Antibody variants against a chagasin domain protein

The starting design is an antibody Fv set against the proteinase inhibitor I42 chagasin domain-containing protein from the PVC group.

Target: MDQKFEGTPKAALRLEGRKVIRADVENNWGSRMQWKVSRDGKELATVGAGIEPAFEHADATPGKYEIVLQMFKYVSYAKDKDGKFTASLYVDISTPVTYTL

Starting design: VH: EVQLVQSGAEVKKPGASVKVSCKASGYTFTRYSIHWVRQAPGQGLEWIGGIYPRNGETKYRQKFQGRVTMTADTSTSTVYMELSSLRSEDTAVYYCARDYANGETRAILRALDVWGQGTLVTVSS VL: DVQVTQSPSSLSASVGDRVTITCRSSQSVDPNKPHNDLSWYLHKPGKAPQLLIYEISERASGVPDRFSGSGSGTDFTLTISSLQPEDFATYYCMQTYDGSATFGQGTKVEIK

The predicted pose of the binder on its target:
């Protein structure tokens, strides 16, 4: 059974210290999710947002951390000269949460 | 804690029906589909079908179409599977299991993260 | 219907062995999609199945890191890097596609 991509997925995030907890996803497309972690404006990692609603990034390097939940969106398959896809495959579905170490 | 608790063992004669219950707790019942999987003696796991409690939408394996009915009672957070016209080959342990993917407005099926304890249904003449 | 075939049907191994189980599907898997996943389960007699791996390679909560999943397209592998006594069980892969699920026939892992 194919799902149609309707509406805009959203998930509220809250912090408990450095632990980020997502609420249930609204208007869920049902596609794969990931956490995107940035520090001082620079992306550090993307981590699969699996079954668990809670996520805690282990890196304690001082800086301003920003964590956002993303969901995979099926977009066109443009490829570059090296054969890699050029279109963004993940879109933000939360406002980011921030903490400073 | 997410739990699925099933009704107890049943002994039935060929031609009868059986109705197995699966009571959910610890999560938002209407947002996750529930699926039924059985294992007959000496056999592997077999998916029977599933139900999305929010809207009652069902999907069944073709071989069970016409013999299986799944229903949900949102007031008790309970799913039921009824299998009719029982045959000896329907003897099996029947499991309910939850899909982990939150579906809110539409059913989703990805993987089965939480399982009930199983219900033995024995069909003998 | 999607057909899913596991190999081998059974194997004998000792504690500490590396174990590899394969799963082949008639339908390509894209785990980014909402109805298209490949997952692995452990099943012991008298107990409910337990989810080990979902989205091809993601370990479920509480699953030890000696379990890993890999693969793409139609071919998938479950690896146990160092078999432990509690790992003697039957293992199943399952593909979801278009709202339905299909299990492989199972692979029984027995003590040597």
């Amino acid at each position: 059974m194919d799902q149609k991509f309707e509406g805009t997925p959203k998930a509220a995030l809250r912090l408990e210290g450095r632990k980020v907890i997502r609420a249930d996803v609204e208007n869920n497309w049902g596609s794969r999710m990931q956490w995107k972690v940035s520090r001082d404006g620079k992306e550090l990692a993307t981590v699969g947002a699996g079954i668990e609603p809670a996520f805690e990034h282990a890196d304690a390097t001082p800086g301003k951390y920003e964590i956002v939940l993303q969901m995979f969106k099926y977009v066109s398959y443009a490829k570059d000269k090296d054969g890699k896809f050029t279109a963004s495959l993940y879109v933000d579905i939360s406002t980011p949460v921030t903490y400073t170490l | 804690e997410v739990q699925l608790v099933q009704s107890g063992a049943e002994v039935k004669k060929p031609g009868a029906s059986v109705k197995v219950s699966c009571k959910a707790s610890g999560y938002t019942f209407t947002r996750y589909s529930i699926h039924w999987v059985r294992q007959a003696p000496g056999q592997g796991l077999e998916w029977i079908g599933g139900i999305y409690p929010r809207n009652g939408e069902t999907k069944y394996r073709q071989k069970f179409q016409g013999r299986v009915t799944m229903t949900a009672d949102t007031s008790t957070s309970t799913v039921y599977m009824e299998l009719s016209s029982l045959r000896s080959e329907d003897t099996a342990v029947y499991y309910c299991a939850r899909d982990y993917a939150n579906g809110e407005t539409r059913a989703i099926l990805r993987a089965l993260d939480v399982w009930g304890q199983g219900t033995l249904v024995t069909v003998s003449s | 219907d999607v057909q899913v075939t596991q190999s081998p049907s059974s194997l004998s191994a000792s504690v500490g062995d590396r174990v590899t189980i394969t799963c082949r599907s008639s339908q390509s898997v894209d785990p980014n999609k909402p109805h298209n996943d490949l997952s692995w389960y452990l099943h012991k007699p008298g107990k409910a199945p337990q989810l080990l791996i979902y989205e091809i390679s993601e370990r479920a909560s509480g699953v030890p890191d000696r379990f890993s999943g890999s693969g793409s397209g139609t071919d998938f592998t479950l690896t146990i890097s160092s078999l432990q006594p509690e790992d003697f069980a039957t293992y199943y892969c399952m593909q979801t596609y278009d709202g339905s699920a299909t299990f492989g026939q199972g692979t029984k892992v027995e003590i040597k």

Binder residues are marked heavy or light, all others belong to the target, and numbering is sequential along each chain. CDR-H3 lies along target Glu26 to Gly30 and reaches Ile51. CDR-L1 meets target Arg32, Phe72 and Tyr74, while CDR-L2 forms salt bridges with Arg32. Every structure and outcome here is computed, and none has been tested experimentally.

1. The first round pairs light Asn32→Asp with light Asp98→Glu. The asparagine hydrogen-bonds to target Arg32 and Tyr90 and rests against Phe72 and Tyr74; the aspartate holds Met1. The predicted verdict is destabilizing for binding. No reliable pose emerges, so neither mutation can be singled out.

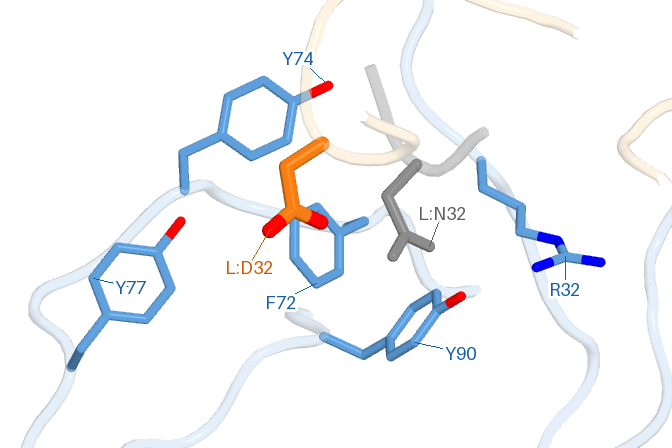
Light Asn32→Asp, overlaid on the earlier pose near target Arg32, Phe72 and Tyr74, with the old side chain gray, the new orange and the target blue. Each close-up shows one of several predicted models, with close polar atoms joined by dashes; some don't hold up in repeat predictions, and the text doesn't count them.

2. Heavy Glu104→Ser replaces a residue that touches target Glu26 and bonds to the Asn27 backbone. It is predicted to make the binder more potent at binding, and is kept. The serine meets Asn28, the pose shifts, heavy Gly103 gains backbone bonds to Asn27 and Asn28, and heavy Arg31 pairs with Glu26. Removing an acid beside another acid probably relieves repulsion.

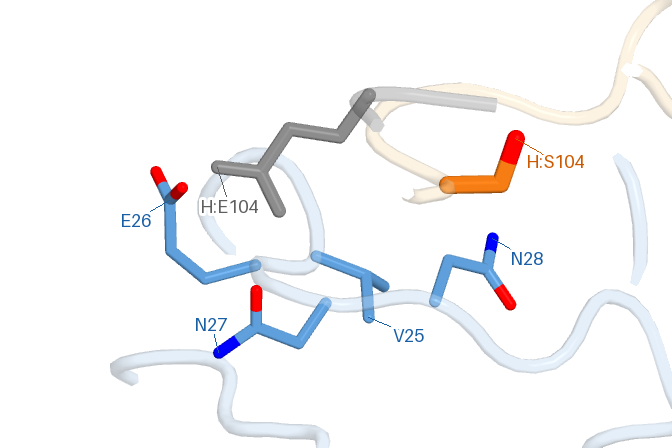
Heavy Glu104→Ser beside target Glu26, Asn27 and Asn28.

3. Light Lys33→Ile changes a residue that forms a salt bridge with target Asp2 and leans on Tyr74. Taken alone, this variant is expected to bind about as tightly as the running best, and is set aside. Isoleucine covers Phe72 and Tyr74, perhaps offsetting the lost charge pair.

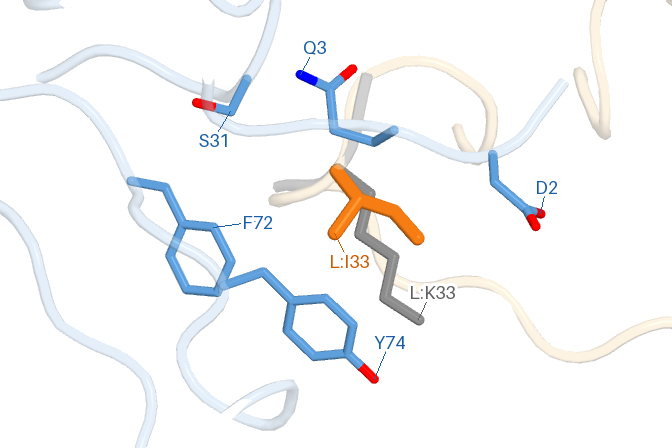
Light Lys33→Ile near target Asp2, Phe72 and Tyr74.

4. Heavy Arg31→His comes with light Ala60→Val. The arginine pairs with target Asp24 and Glu26 and bonds to the Val25 backbone; the alanine has no lasting contact. The modelled grip tightens, and both mutations are carried forward. Histidine and neighbouring heavy Tyr32 now hydrogen-bond to Asp24, while valine grazes Ile51 and Glu52. A better fit around Asp24 is plausible, but either mutation could be responsible.

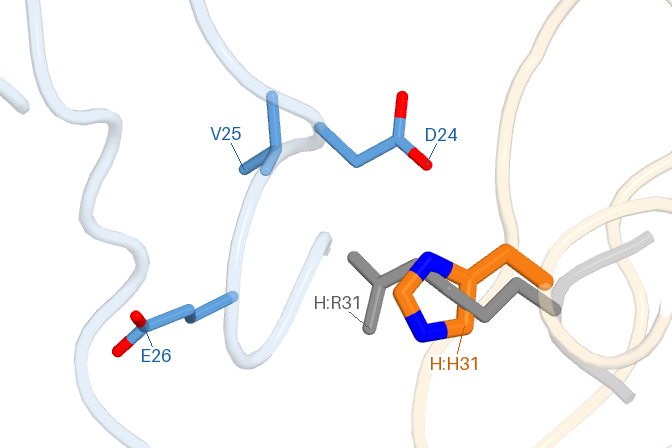
Heavy Arg31→His beside target Asp24, Val25 and Glu26.

5. Heavy Asn102→Phe accompanies light Tyr54→Arg. The asparagine touches target Asp24 and bonds to Val25 and Asn28; the tyrosine, a framework residue, bonds to Ile51 and Glu52. In prediction, the pair falls far below the running best. The binder sits differently, with phenylalanine against target Met33, Gly50 and Ile51 and the new arginine near Arg32. Like charges and lost hydrogen bonds may both contribute.

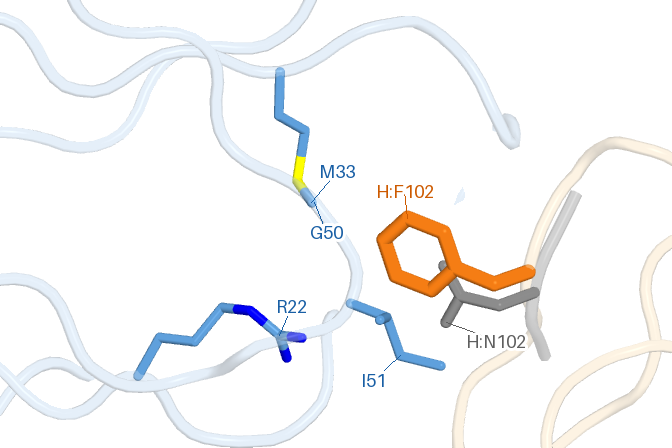
Heavy Asn102→Phe near target Met33, Gly50 and Ile51, with the old binder overlaid on the new pose.

6. Light Pro34→Gly removes a ring nestled against target Gln3, Gly30 and Ser31. Predicted affinity is sharply reduced. The variant finds no dependable placement, probably because glycine gives up both packing surface and loop stiffness.

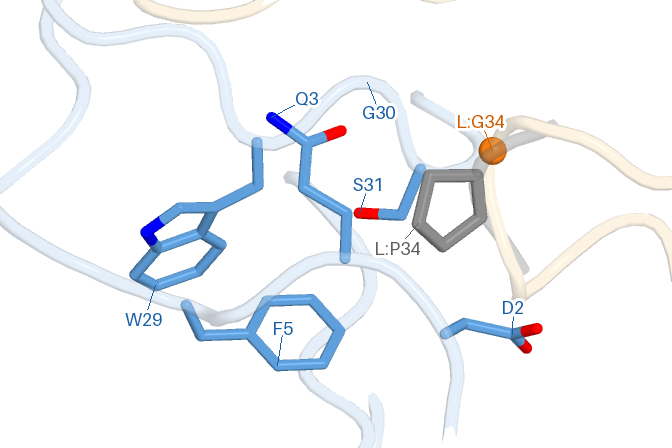
Light Pro34→Gly, overlaid on the earlier pose near target Gln3, Gly30 and Ser31.

7. Heavy Arg110→Gly joins light Val60→Ser. The arginine bonds to the target Gly30 backbone, while the valine only brushes Ile51 and Glu52. The computed verdict is strongly destabilizing for binding. With the pose uncertain, losing the Gly30 bond is a reasonable suspect, though the serine may share the blame.

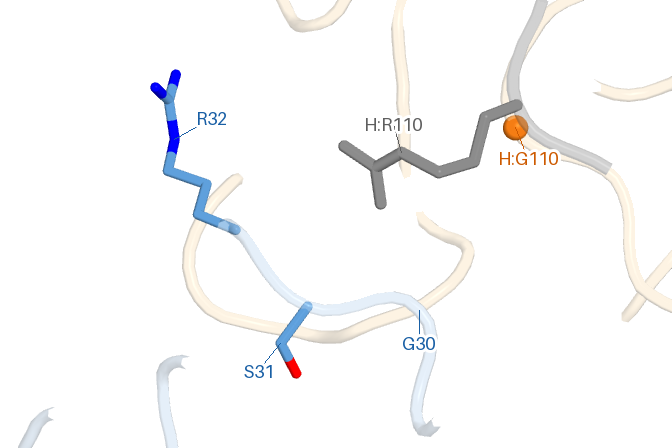
Heavy Arg110→Gly beside target Gly30, Ser31 and Arg32.

8. Light His35→Thr and light Tyr54→Leu replace hydrogen-bonding rings, the first contacting target Gln3 and the second Ile51 and Glu52. Together they are expected to leave the binder far less potent at binding. No convincing pose results. Leucine cannot supply tyrosine's hydroxyl, and round 5 also hints that this residue matters, although neither round isolates it.

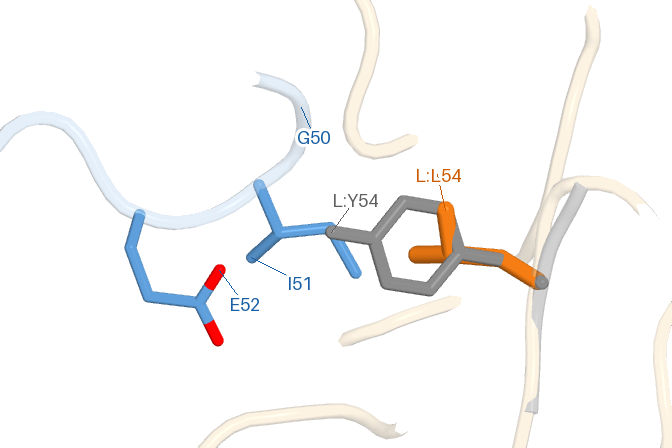
Light Tyr54→Leu, overlaid on the earlier pose near target Gly50, Ile51 and Glu52.

9. Heavy Arg110→Gly now comes with light Pro34→Leu. The arginine bonds to target Gly30, and the proline touches Gln3, Gly30 and Ser31. This variant is predicted to bind less tightly than the running best. Glycine makes no persistent contact, while leucine lies against Gly30 and Ser31 and bonds backbone to backbone with Gly30. That bond may partly replace the arginine's, which would fit a smaller loss than in round 7.

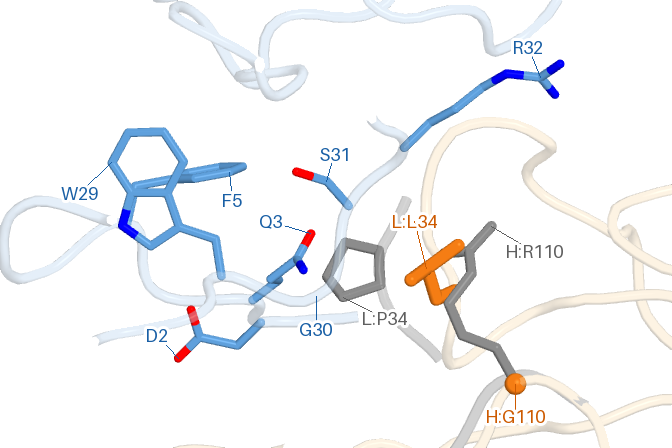
Light Pro34→Leu and heavy Arg110→Gly around target Gln3, Gly30 and Ser31.

10. The binder is altered by light Asn32→Thr and light His35→Leu. The asparagine engages target Arg32, Phe72 and Tyr90, and the histidine bonds to Gln3. The modelled grip stays about as it was, and neither mutation is kept. Threonine preserves the Arg32 backbone bond and Phe72 contact, and leucine still touches Gln3, suggesting that the hydrogen bonds to Tyr90 and Gln3 are dispensable.

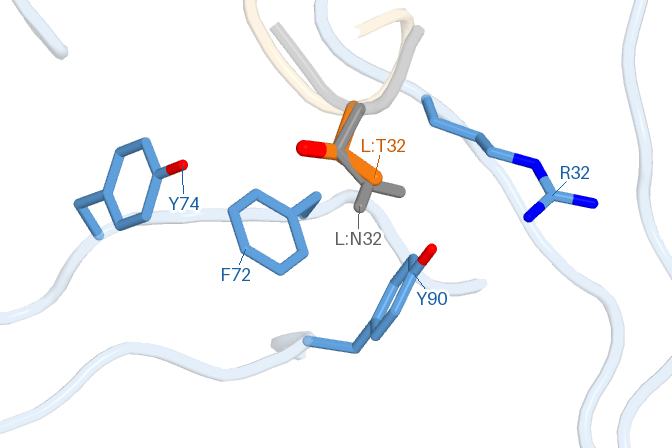
Light Asn32→Thr near target Arg32, Phe72 and Tyr90.

11. Heavy Tyr100→Arg exchanges a ring lying on target Gly50 and Ile51. The variant is predicted to underperform the running best by a wide margin. It cannot be placed reliably; a flexible, charged side chain probably suits this nonpolar patch poorly.

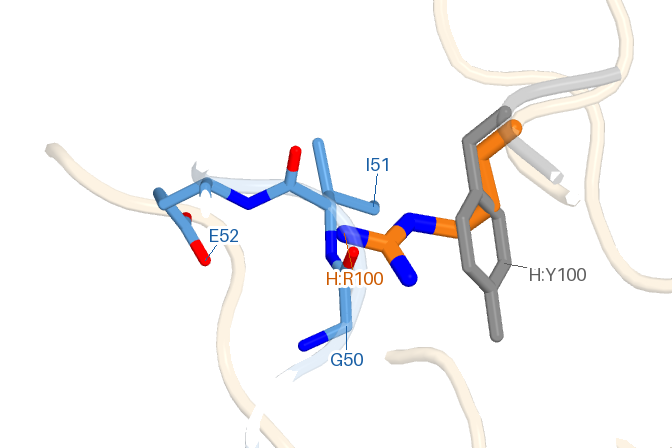
Heavy Tyr100→Arg, overlaid on the earlier pose near target Gly50, Ile51 and Glu52.

12. Heavy Asp113→Gly removes a side chain that scarcely reaches target Ile51. Computed affinity is greatly reduced. Glycine makes no stable contact, the pose shifts, heavy Tyr100 leaves Gly50, and light Asn32 loses its bonds to Arg32 and Tyr90. The aspartate's own contact cannot explain so much, so it may support the shape of CDR-H3.

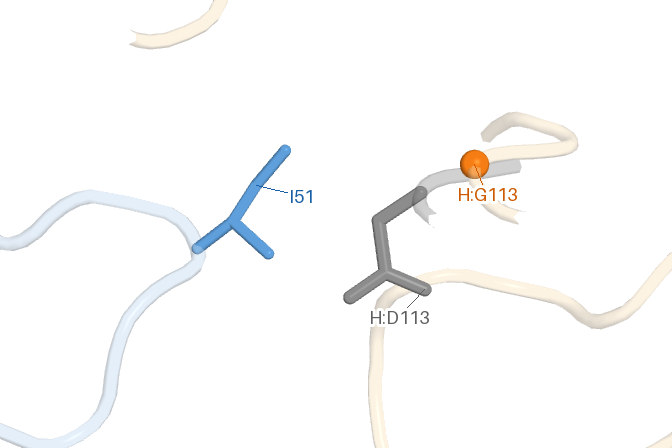
Heavy Asp113→Gly beside target Ile51.

13. Heavy Tyr32→Phe is combined with light Lys33→Ile. The tyrosine hydrogen-bonds to target Asp24; the lysine pairs with Asp2 and touches Tyr74. The predicted verdict is stabilizing for binding, and both mutations enter the running best. Phenylalanine rests on Asp24 and isoleucine on Tyr74, while light Asp30 gains a bond to Tyr74 and light Glu55 one to Arg32. Isoleucine alone is neutral in round 3, on an earlier background, so the gain may reflect the phenylalanine or the combination.

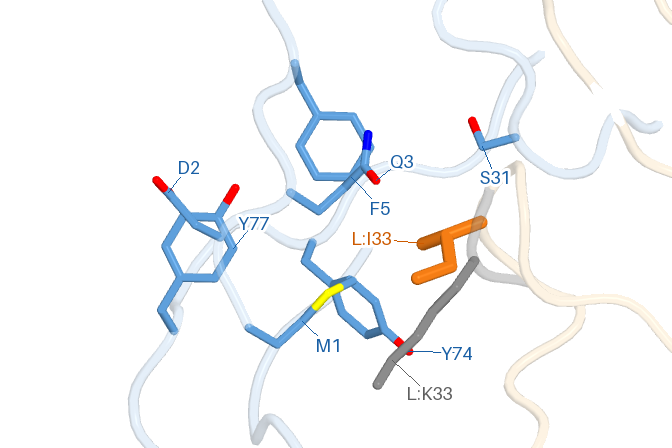
Light Lys33→Ile near target Asp2, Phe5 and Tyr74.

14. Heavy Tyr100→Met and light Pro31→Asn change the ring on target Ile51 and a proline that skims Arg32. They are predicted to render the binder much less potent at binding. No trustworthy pose appears. Lost aromatic packing and a looser CDR-L1 are both possible causes.

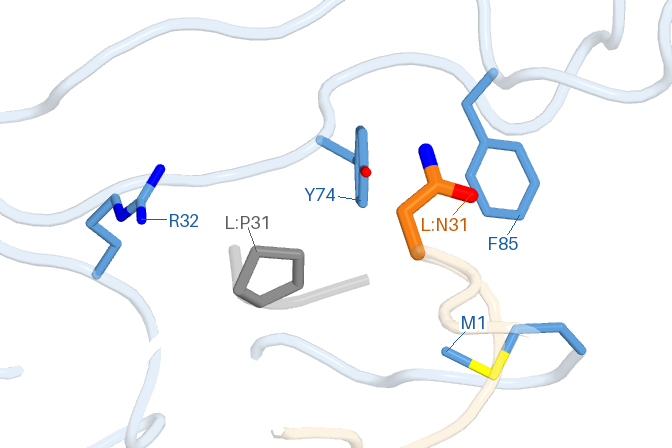
Light Pro31→Asn, overlaid on the earlier pose near target Arg32, Tyr74 and Phe85.

15. Heavy Tyr100→Val accompanies light Pro34→Tyr. The original tyrosine contacts target Ile51, and the proline fits against Gln3, Trp29, Gly30 and Ser31. This variant is expected to bind far less tightly than the running best. Valine still reaches Ile51, but the new tyrosine retains only Gln3 and Gly30. One side chain may be too small and the other too bulky.

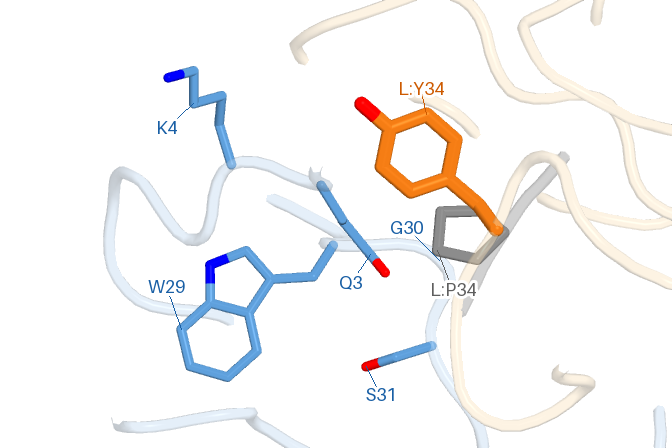
Light Pro34→Tyr near target Gln3, Trp29, Gly30 and Ser31.

16. Heavy Ile108→Tyr comes with light Asn32→Ile. The original isoleucine touches target Gly30, and the asparagine meets the Arg32 backbone and Phe72. The modelled grip loosens. Tyrosine adds bonds to the Asn28 and Trp29 backbones and the new isoleucine reaches Phe85, but light Asp30 and light Glu55 lose the bonds gained in round 13. These mixed changes do not clearly explain the decline.

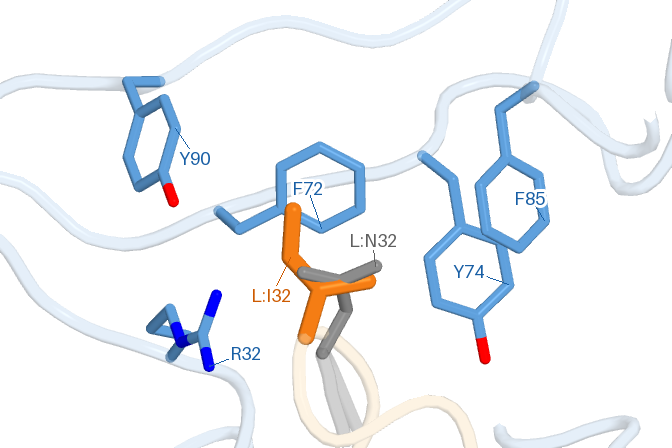
Light Asn32→Ile near target Arg32, Phe72 and Phe85.

17. Light Ile33→Thr and light Glu58→Asp alter one residue resting on target Tyr74 and another just within reach of Arg32. In prediction, the pair roughly matches the running best and is not adopted. Threonine keeps the Tyr74 contact, and aspartate forms a salt bridge with Arg32. That bridge may add little, or the two effects may cancel.

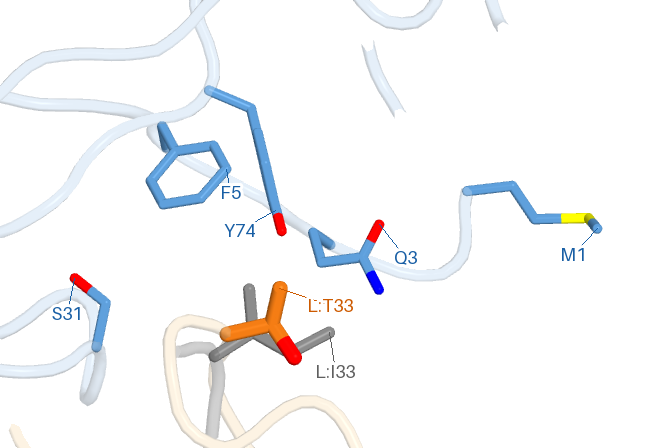
Light Ile33→Thr near target Phe5, Ser31 and Tyr74.

The best design overall comes from round 13 and carries heavy Arg31→His, Tyr32→Phe and Glu104→Ser with light Lys33→Ile and Ala60→Val. It is predicted to bind far better than the start, with moderate confidence in its interface.

Final design: VH: EVQLVQSGAEVKKPGASVKVSCKASGYTFTHFSIHWVRQAPGQGLEWIGGIYPRNGETKYRQKFQGRVTMTADTSTSTVYMELSSLRSEDTAVYYCARDYANGSTRAILRALDVWGQGTLVTVSS VL: DVQVTQSPSSLSASVGDRVTITCRSSQSVDPNIPHNDLSWYLHKPGKAPQLLIYEISERVSGVPDRFSGSGSGTDFTLTISSLQPEDFATYYCMQTYDGSATFGQGTKVEIK

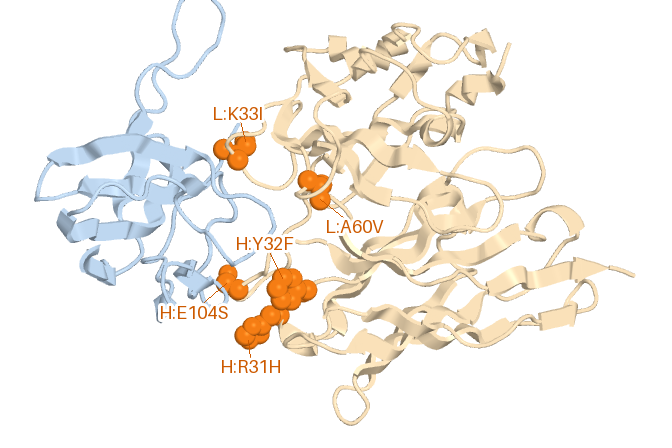
The final complex, with the target pale blue, the binder pale orange and side chains that differ from the start as orange spheres.

The predictions favor a binder that covers two target loops, with the aromatic ring of heavy Tyr100 on Ile51 and the compact, rigid light Pro34 against Trp29 to Ser31. Heavy Asp113 matters despite its slight contact. Paired mutations suggest also keeping the hydrogen-bonding side chains of light Tyr54, heavy Asn102 and heavy Arg110. Near the target's acidic Asp24 and Glu26, the favored choices are a small neutral residue at heavy 104 and, less certainly, histidine and phenylalanine at heavy 31 and 32. Light 33 accepts varied side chains against Tyr74, and light 32 tolerates threonine with its backbone bond intact. The predictions discourage an acid at heavy 104, a positive charge at heavy 100, and glycine at light 34 or heavy 113.